# Reading a minibinder interface on a NUDIX protein

The target is a NUDIX domain-containing protein from Pseudomonadota.

Target sequence: MPSQERFLPHVTVASVVKDGDRYLMVEEISNGKRVLNQPAGHLEPNESLVEAAVREVHEETGWITRATAYLGVTLITGDNGVTYIRHSFVSTAVEHQEHLTLDSNIVEAHWLSREDIIIFGVPLRHQVVLDVIDQYEAGAAVALDLVRQL

Starting binder, 85 residues: RLTRARREFLALMRRDPELMEFARGYREFLIERSRRRRGRRPDEEEREEAERERREYARFFEELRRRFGDDYDDLLRFFNELMAQ

The predicted pose of the binder on its target:
Amino acid sequence: MPSQERFLPHVTVASVVKDGDRYLMVEEISNGKRVLNQPAGHLEPNESLVEAAVREVHEETGWITRATAYLGVTLITGDNGVTYIRHSFVSTAVEHQEHLTLDSNIVEAHWLSREDIIIFGVPLRHQVVLDVIDQYEAGAAVALDLVRQL
Amino acid sequence: RLTRARREFLALMRRDPELMEFARGYREFLIERSRRRRGRRPDEEEREEAERERREYARFFEELRRRFGDDYDDLLRFFNELMAQ
């Protein structure tokens, strides 16, 4: 019975993308509810964590980004009982493809200050959303070369 | 849950209904403007307008930070809960 005995958490990636005092955020529908999150999603087969982070930003916001640093990993148990292993990256915005059709669960992408994220009127997906911004502002980002692909 | 900080916040909002109304108006302005940008970064004019609005709104943030310290983020979340009703 080997397939039943392994705990299989969901590996996800998220990106902190900053411009001035504003962060790139995604208003999305999750379990039928509107929430605010960083651009984020699951690791897919045949890609690195960095590739997944760049892909998710592009799919959810139309922004092409380049990862520049790593903010670490957070273990999260969601309200649905699923355990997420969330890897957070720092990225710079390179180009916006405004005409890109976004994923169907995306309401809109936003550039919001920290205060504006809190007061926006759409609940955060999880408190980690602000925690990683605070960690970034406190200088917790580390060199991207800690995240290796073999 | 209705903590001591949240009760004090409600008392503040009752004493200064103009502050509550301004905060509600800013939130509506923020949402409408941000959705209109459709993921673009704000341009110079949009940043200047937001900065003017933010200065008037800054008294709300400054008052909350000054009075409530470590409870600041929770009170901003509580404000959103009240606005959603």

The binder's helices 2 and 4 lie against the target helix carrying D116, I118, I119 and F120. Helix 3 pairs arginines with target E115, while the loop after helix 2 reaches the strands bearing target D19, W63 and W111.

All structures and binding outcomes here are computed, and none has been measured. Each mutant is compared with the baseline, the best design so far. Mutated positions always belong to the binder.

## R77->Q

R77, in helix 4, grazes target I118 and L130. Given R77->Q, the binder is predicted to bind about as well. Glutamine brushes the same residues and target L124, so this peripheral charge seems dispensable. The starting design remains the baseline.

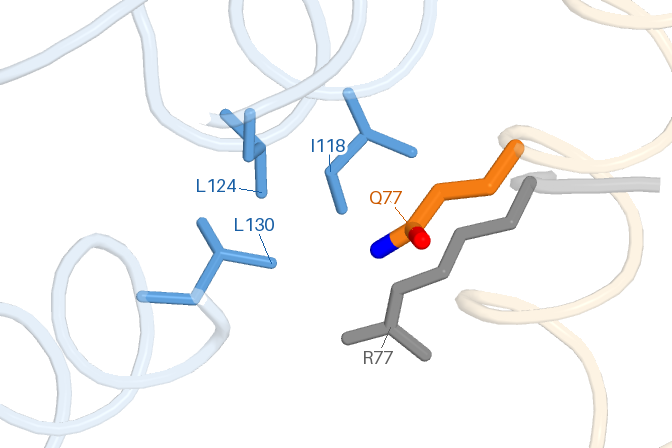
R77->Q beside target I118, L124 and L130, with the old side chain gray, the new one orange and target residues blue. Only one of the repeated predictions is pictured each time, with dashes for its possible hydrogen bonds; only those that persist from model to model count as bonds in the text.

## R27->G

R27, in helix 2, rests on target I119 and hydrogen-bonds to the backbone of I119 and G121. R27->G leaves predicted binding roughly where it was. Glycine makes only glancing contact, but binder I31 gains packing against target G121, which may compensate. The baseline stands.

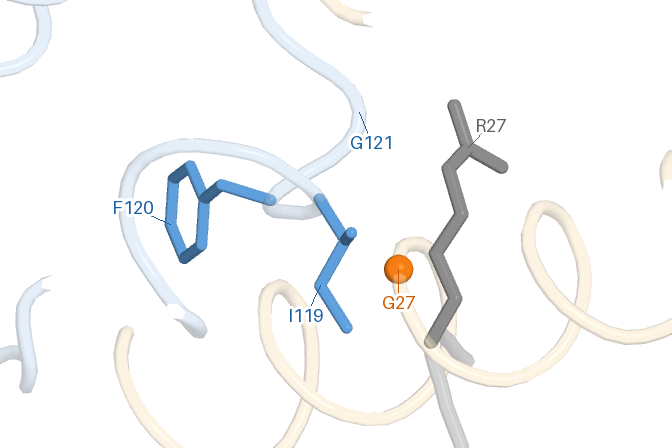
R27->G with target I119, F120 and G121.

## R38->V

Loop residue R38 leans on target E108. With R38->V, the modelled binder appears to bind far less tightly and is set aside. No reliable pose emerges; perhaps β-branched valine restricts the turn the loop must make.

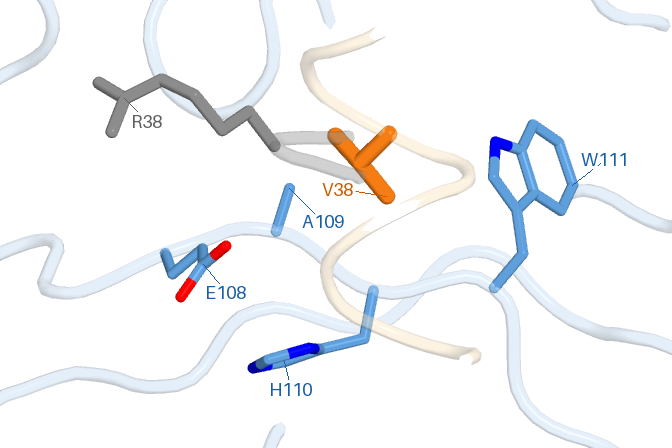
R38->V with target E108, A109, H110 and W111.

## S34->A

S34, in helix 2, sits against target H110 and hydrogen-bonds to it. The computed outlook for S34->A is weaker binding. Alanine packs against target F120 instead, and the missing hydroxyl probably explains the loss. Serine stays.

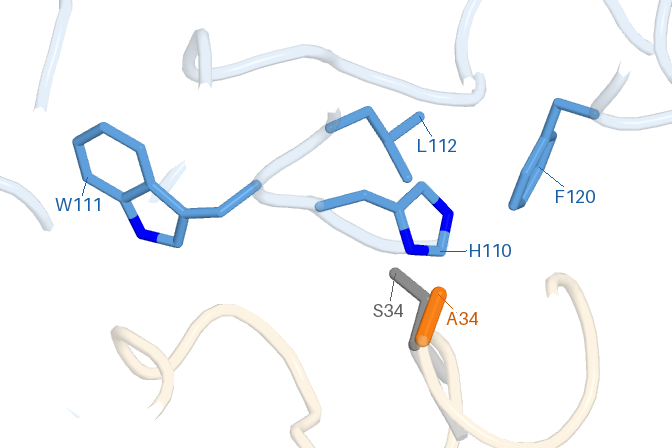
S34->A with target H110, W111, L112 and F120.

## Y26->L and R41->H

Y26, in helix 2, hydrogen-bonds to target D116. Loop residue R41 lies against target D19, W63 and W111, forming a salt bridge with D19. Once both mutations are introduced, the binder is predicted to be weaker. Leucine makes no lasting contact, while histidine keeps the packing but trades the salt bridge for a hydrogen bond. Either could be responsible, and neither is kept.

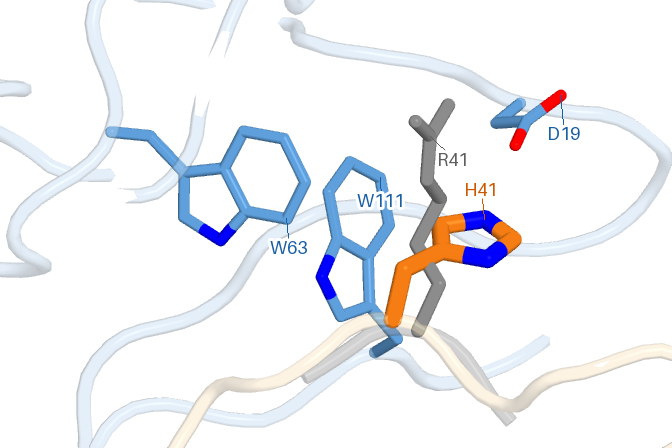
R41->H with target D19, W63 and W111.

## G39->M

The backbone of loop residue G39 hydrogen-bonds to target W63, W111 and the backbone of A109. The G39->M mutant is predicted to engage the target far less strongly, with no dependable pose. This close approach probably needs glycine's small size or unusual backbone freedom, so G39 stays.

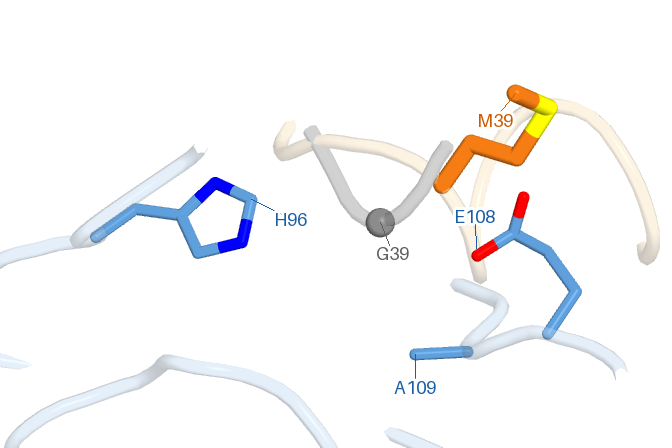
G39->M laid onto the earlier design's pose, with target H96, E108 and A109.

## I31->F and R41->S

I31, in helix 2, packs against target F120, and R41 pairs with target D19 beside the tryptophans. Given both mutations, the binder is expected to bind far worse. Phenylalanine still meets F120, but short serine loses hold of the target. That points toward position 41, although the extra bulk at 31 may contribute. Both are dropped.

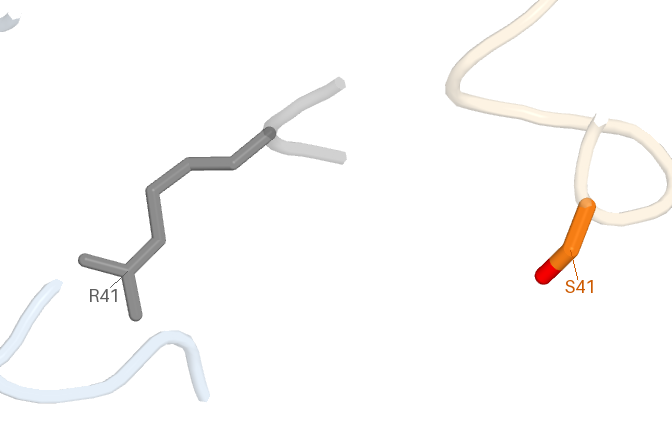
R41->S, with the old binder laid onto the new pose and no target residue close enough to draw.

## S34->G

S34 supplies the hydrogen bond to target H110. Placed in the baseline, S34->G shifts predicted binding sharply downward, leaving no trustworthy pose. Like alanine, glycine lacks the hydroxyl; it may also loosen the helix. Serine again stays.

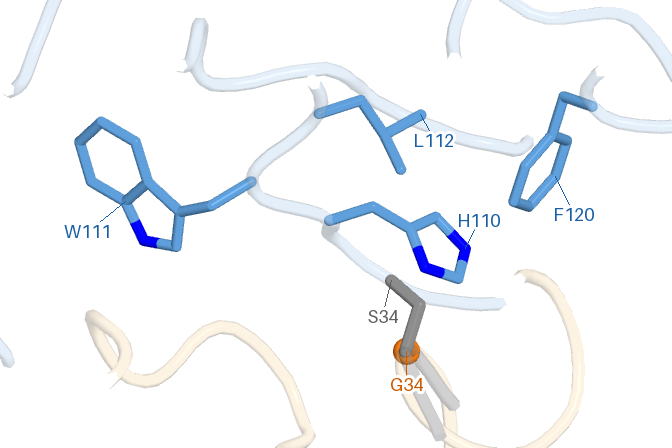
S34->G with target H110, W111, L112 and F120.

## F61->N

F61, in helix 3, only skims target E115. With F61->N, the model appears to bind much less tightly and has no settled pose. So slight a contact cannot explain this; the ring may instead support the binder's own core. F61 is retained.

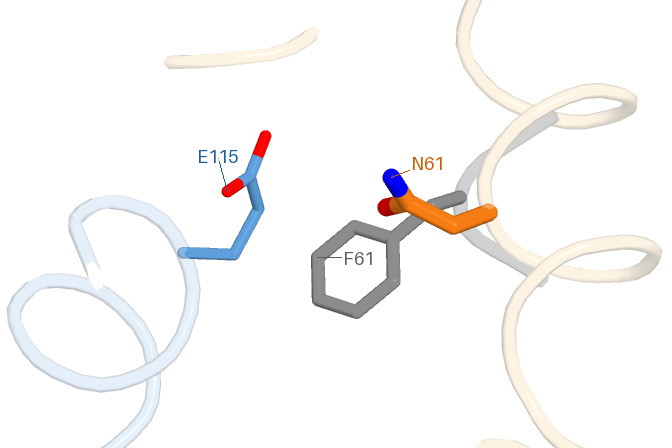
F61->N laid onto the earlier design's pose, with target E115.

## R27->Y

R27 reaches the target backbone at I119 and G121. The predicted outlook for R27->Y is weaker binding. Tyrosine packs against target F120 and G121, keeping the G121 hydrogen bond but not the one to I119. Since glycine is tolerated here, an awkward fit of the ring is a likelier cause than the lost bond. The baseline is unchanged.

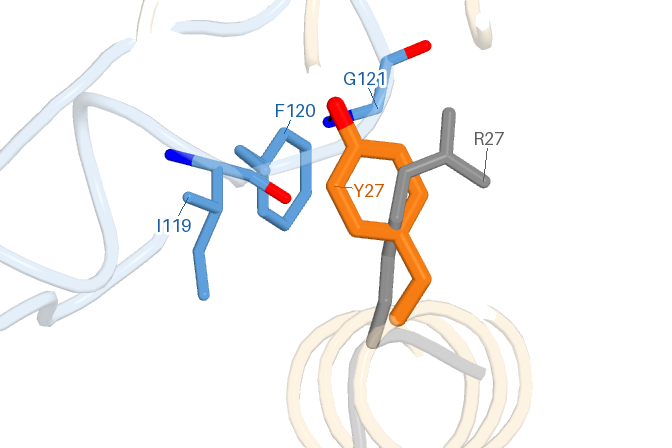
R27->Y with target I119, F120 and G121.

## Y26->R and D73->N

Y26 hydrogen-bonds to target D116. D73, in helix 4, forms a salt bridge with target R114 and touches I118, but lies near the like-charged D134. Once both are mutated, predicted binding is neither clearly tighter nor weaker. Both new side chains make only faint contact; relief of repulsion from D134 may offset the lost bonds. Neither is adopted.

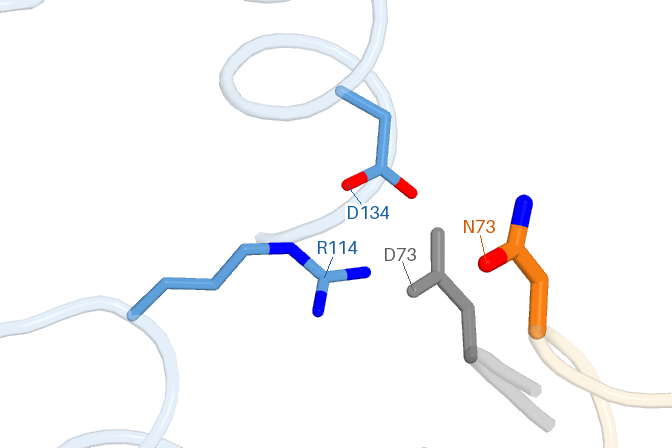
D73->N with target R114 and D134, the old binder laid onto the new pose.

## F22->L and R38->G

F22, in helix 2, has no consistent target contact, while R38 leans on target E108. This double mutant is predicted to engage the target more strongly and becomes the baseline. L22 also stays off the target, and G38 lightly skirts target residues 108 to 111. Binder L30 and L76 gain packing against target I119, and binder S34 against F120. Glycine may ease a turn that valine hinders, but its effect cannot be separated from that of L22.

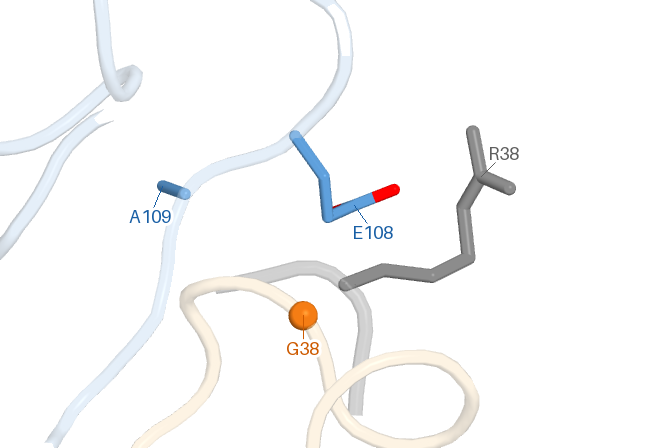
R38->G with target E108 and A109.

## Y57->N

Y57, in helix 3, makes no sustained contact with the target. Given Y57->N, the binder is predicted to bind better, and this becomes the new baseline. Asparagine makes no sustained contact either, though binder P42 regains packing against target R22. The contacts do little to explain the gain, which may be indirect.

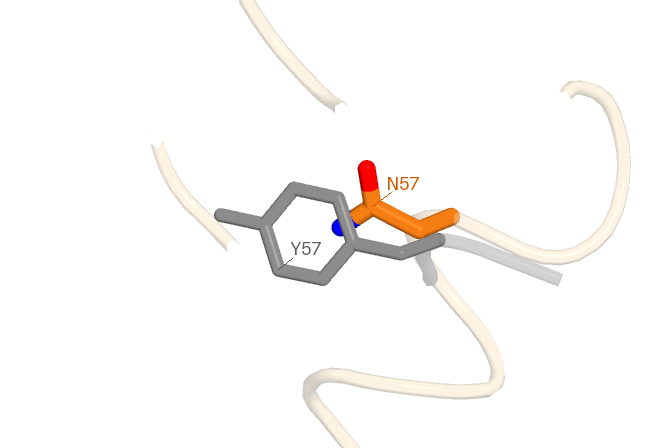
Y57->N, with no target residue close enough to draw.

## R35->W

In this baseline, R35 of helix 2 forms salt bridges with target E27 and E108 and touches F120, despite the positive target R34 nearby. R35->W shifts computed binding strongly for the worse. Tryptophan packs against target H110 instead, and a bulky neutral ring probably cannot replace a cation among these acids. R35 stays.

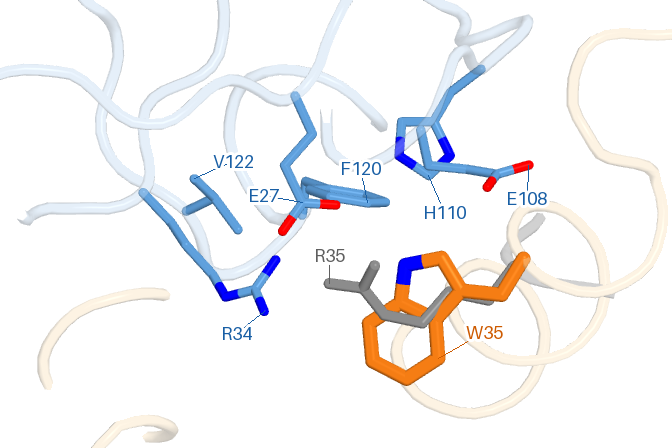
R35->W with target E27, R34, E108, H110, F120 and V122.

## R65->Q and D73->T

R65, in helix 3, forms a salt bridge with target E115, as D73 does with target R114. With both mutations, the modelled binder appears to bind about as tightly. Glutamine hardly reaches E115, while threonine hydrogen-bonds to R114. These charge pairs seem replaceable, perhaps because water competes for them. The baseline stands.

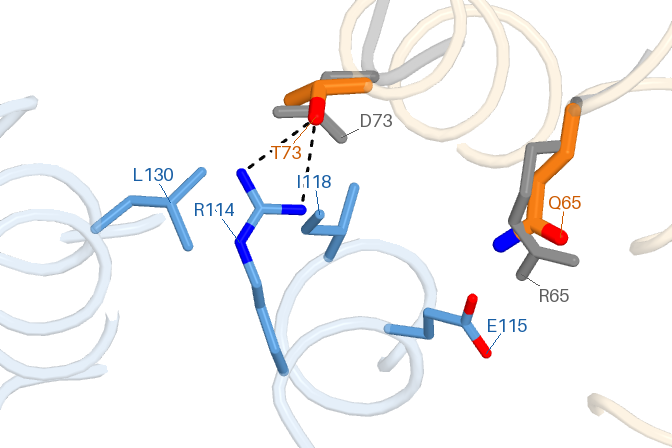
D73->T and R65->Q with target R114, E115, I118 and L130.

## D43->N

Loop residue D43 has no persistent target contact. The computed outlook for D43->N is neutral. Asparagine likewise stays clear of the target, suggesting that this charge matters little. The mutation is not carried forward.

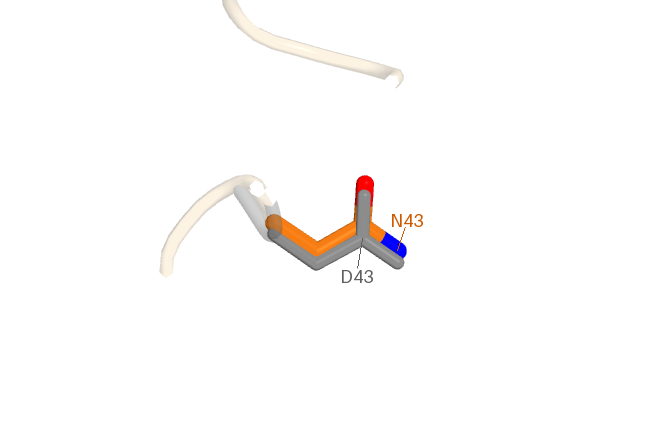
D43->N, with no target residue close enough to draw.

## L76->D

L76, in helix 4, now packs against target E115, I118 and I119. Once L76->D is introduced, the binder is predicted to be far weaker. In a shifted pose, aspartate contacts target L124 and hydrogen-bonds to its backbone. A carboxylate probably suits neither the greasy isoleucines nor acidic E115, so leucine stays.

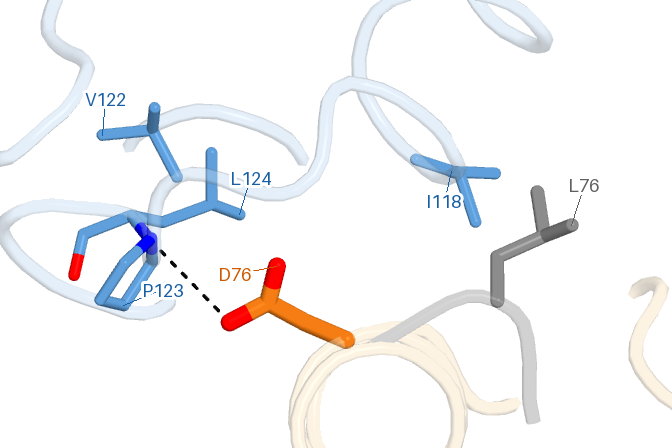
L76->D with target I118, V122, P123 and L124, the old binder laid onto the new pose.

## The final design

The best design carries F22->L, R38->G and Y57->N. It is predicted to bind far better than the start, with a confidently modelled interface.

Final sequence: RLTRARREFLALMRRDPELMELARGYREFLIERSRRRGGRRPDEEEREEAERERRENARFFEELRRRFGDDYDDLLRFFNELMAQ

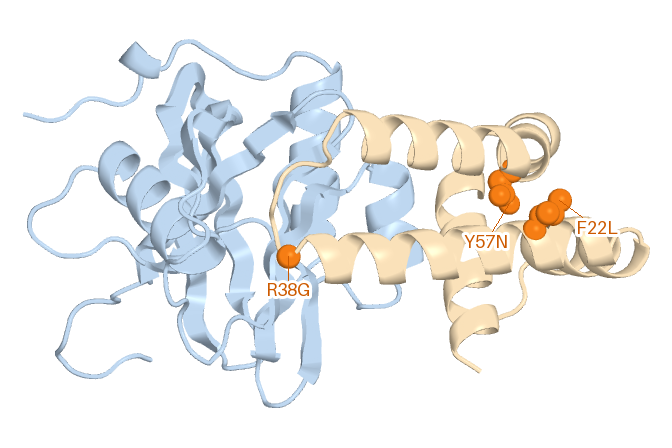
The final complex, with the target pale blue, the binder pale orange and the side chains that differ from the start as orange spheres.

## What this target wants

The predictions favor nonpolar cover for target I118, I119 and F120, supplied by binder L30, I31, L76 and F79. Around that patch, they favor a small hydroxyl at binder position 34 for target H110, and arginine at 35 for target E27 and E108. In the loop, they favor glycine at 39 against the target's strands. Glycine at 38 and arginine at 41, which reaches target D19, also look preferable, though both are judged from double mutants.

Away from direct contact, the models prefer keeping F61 and placing asparagine at 57. The binder's charges at 43, 65, 73 and 77 appear negotiable. The predictions argue against an acid at 76, aromatic rings at 27 or 35, valine at 38, methionine at 39, and removing the hydroxyl at 34.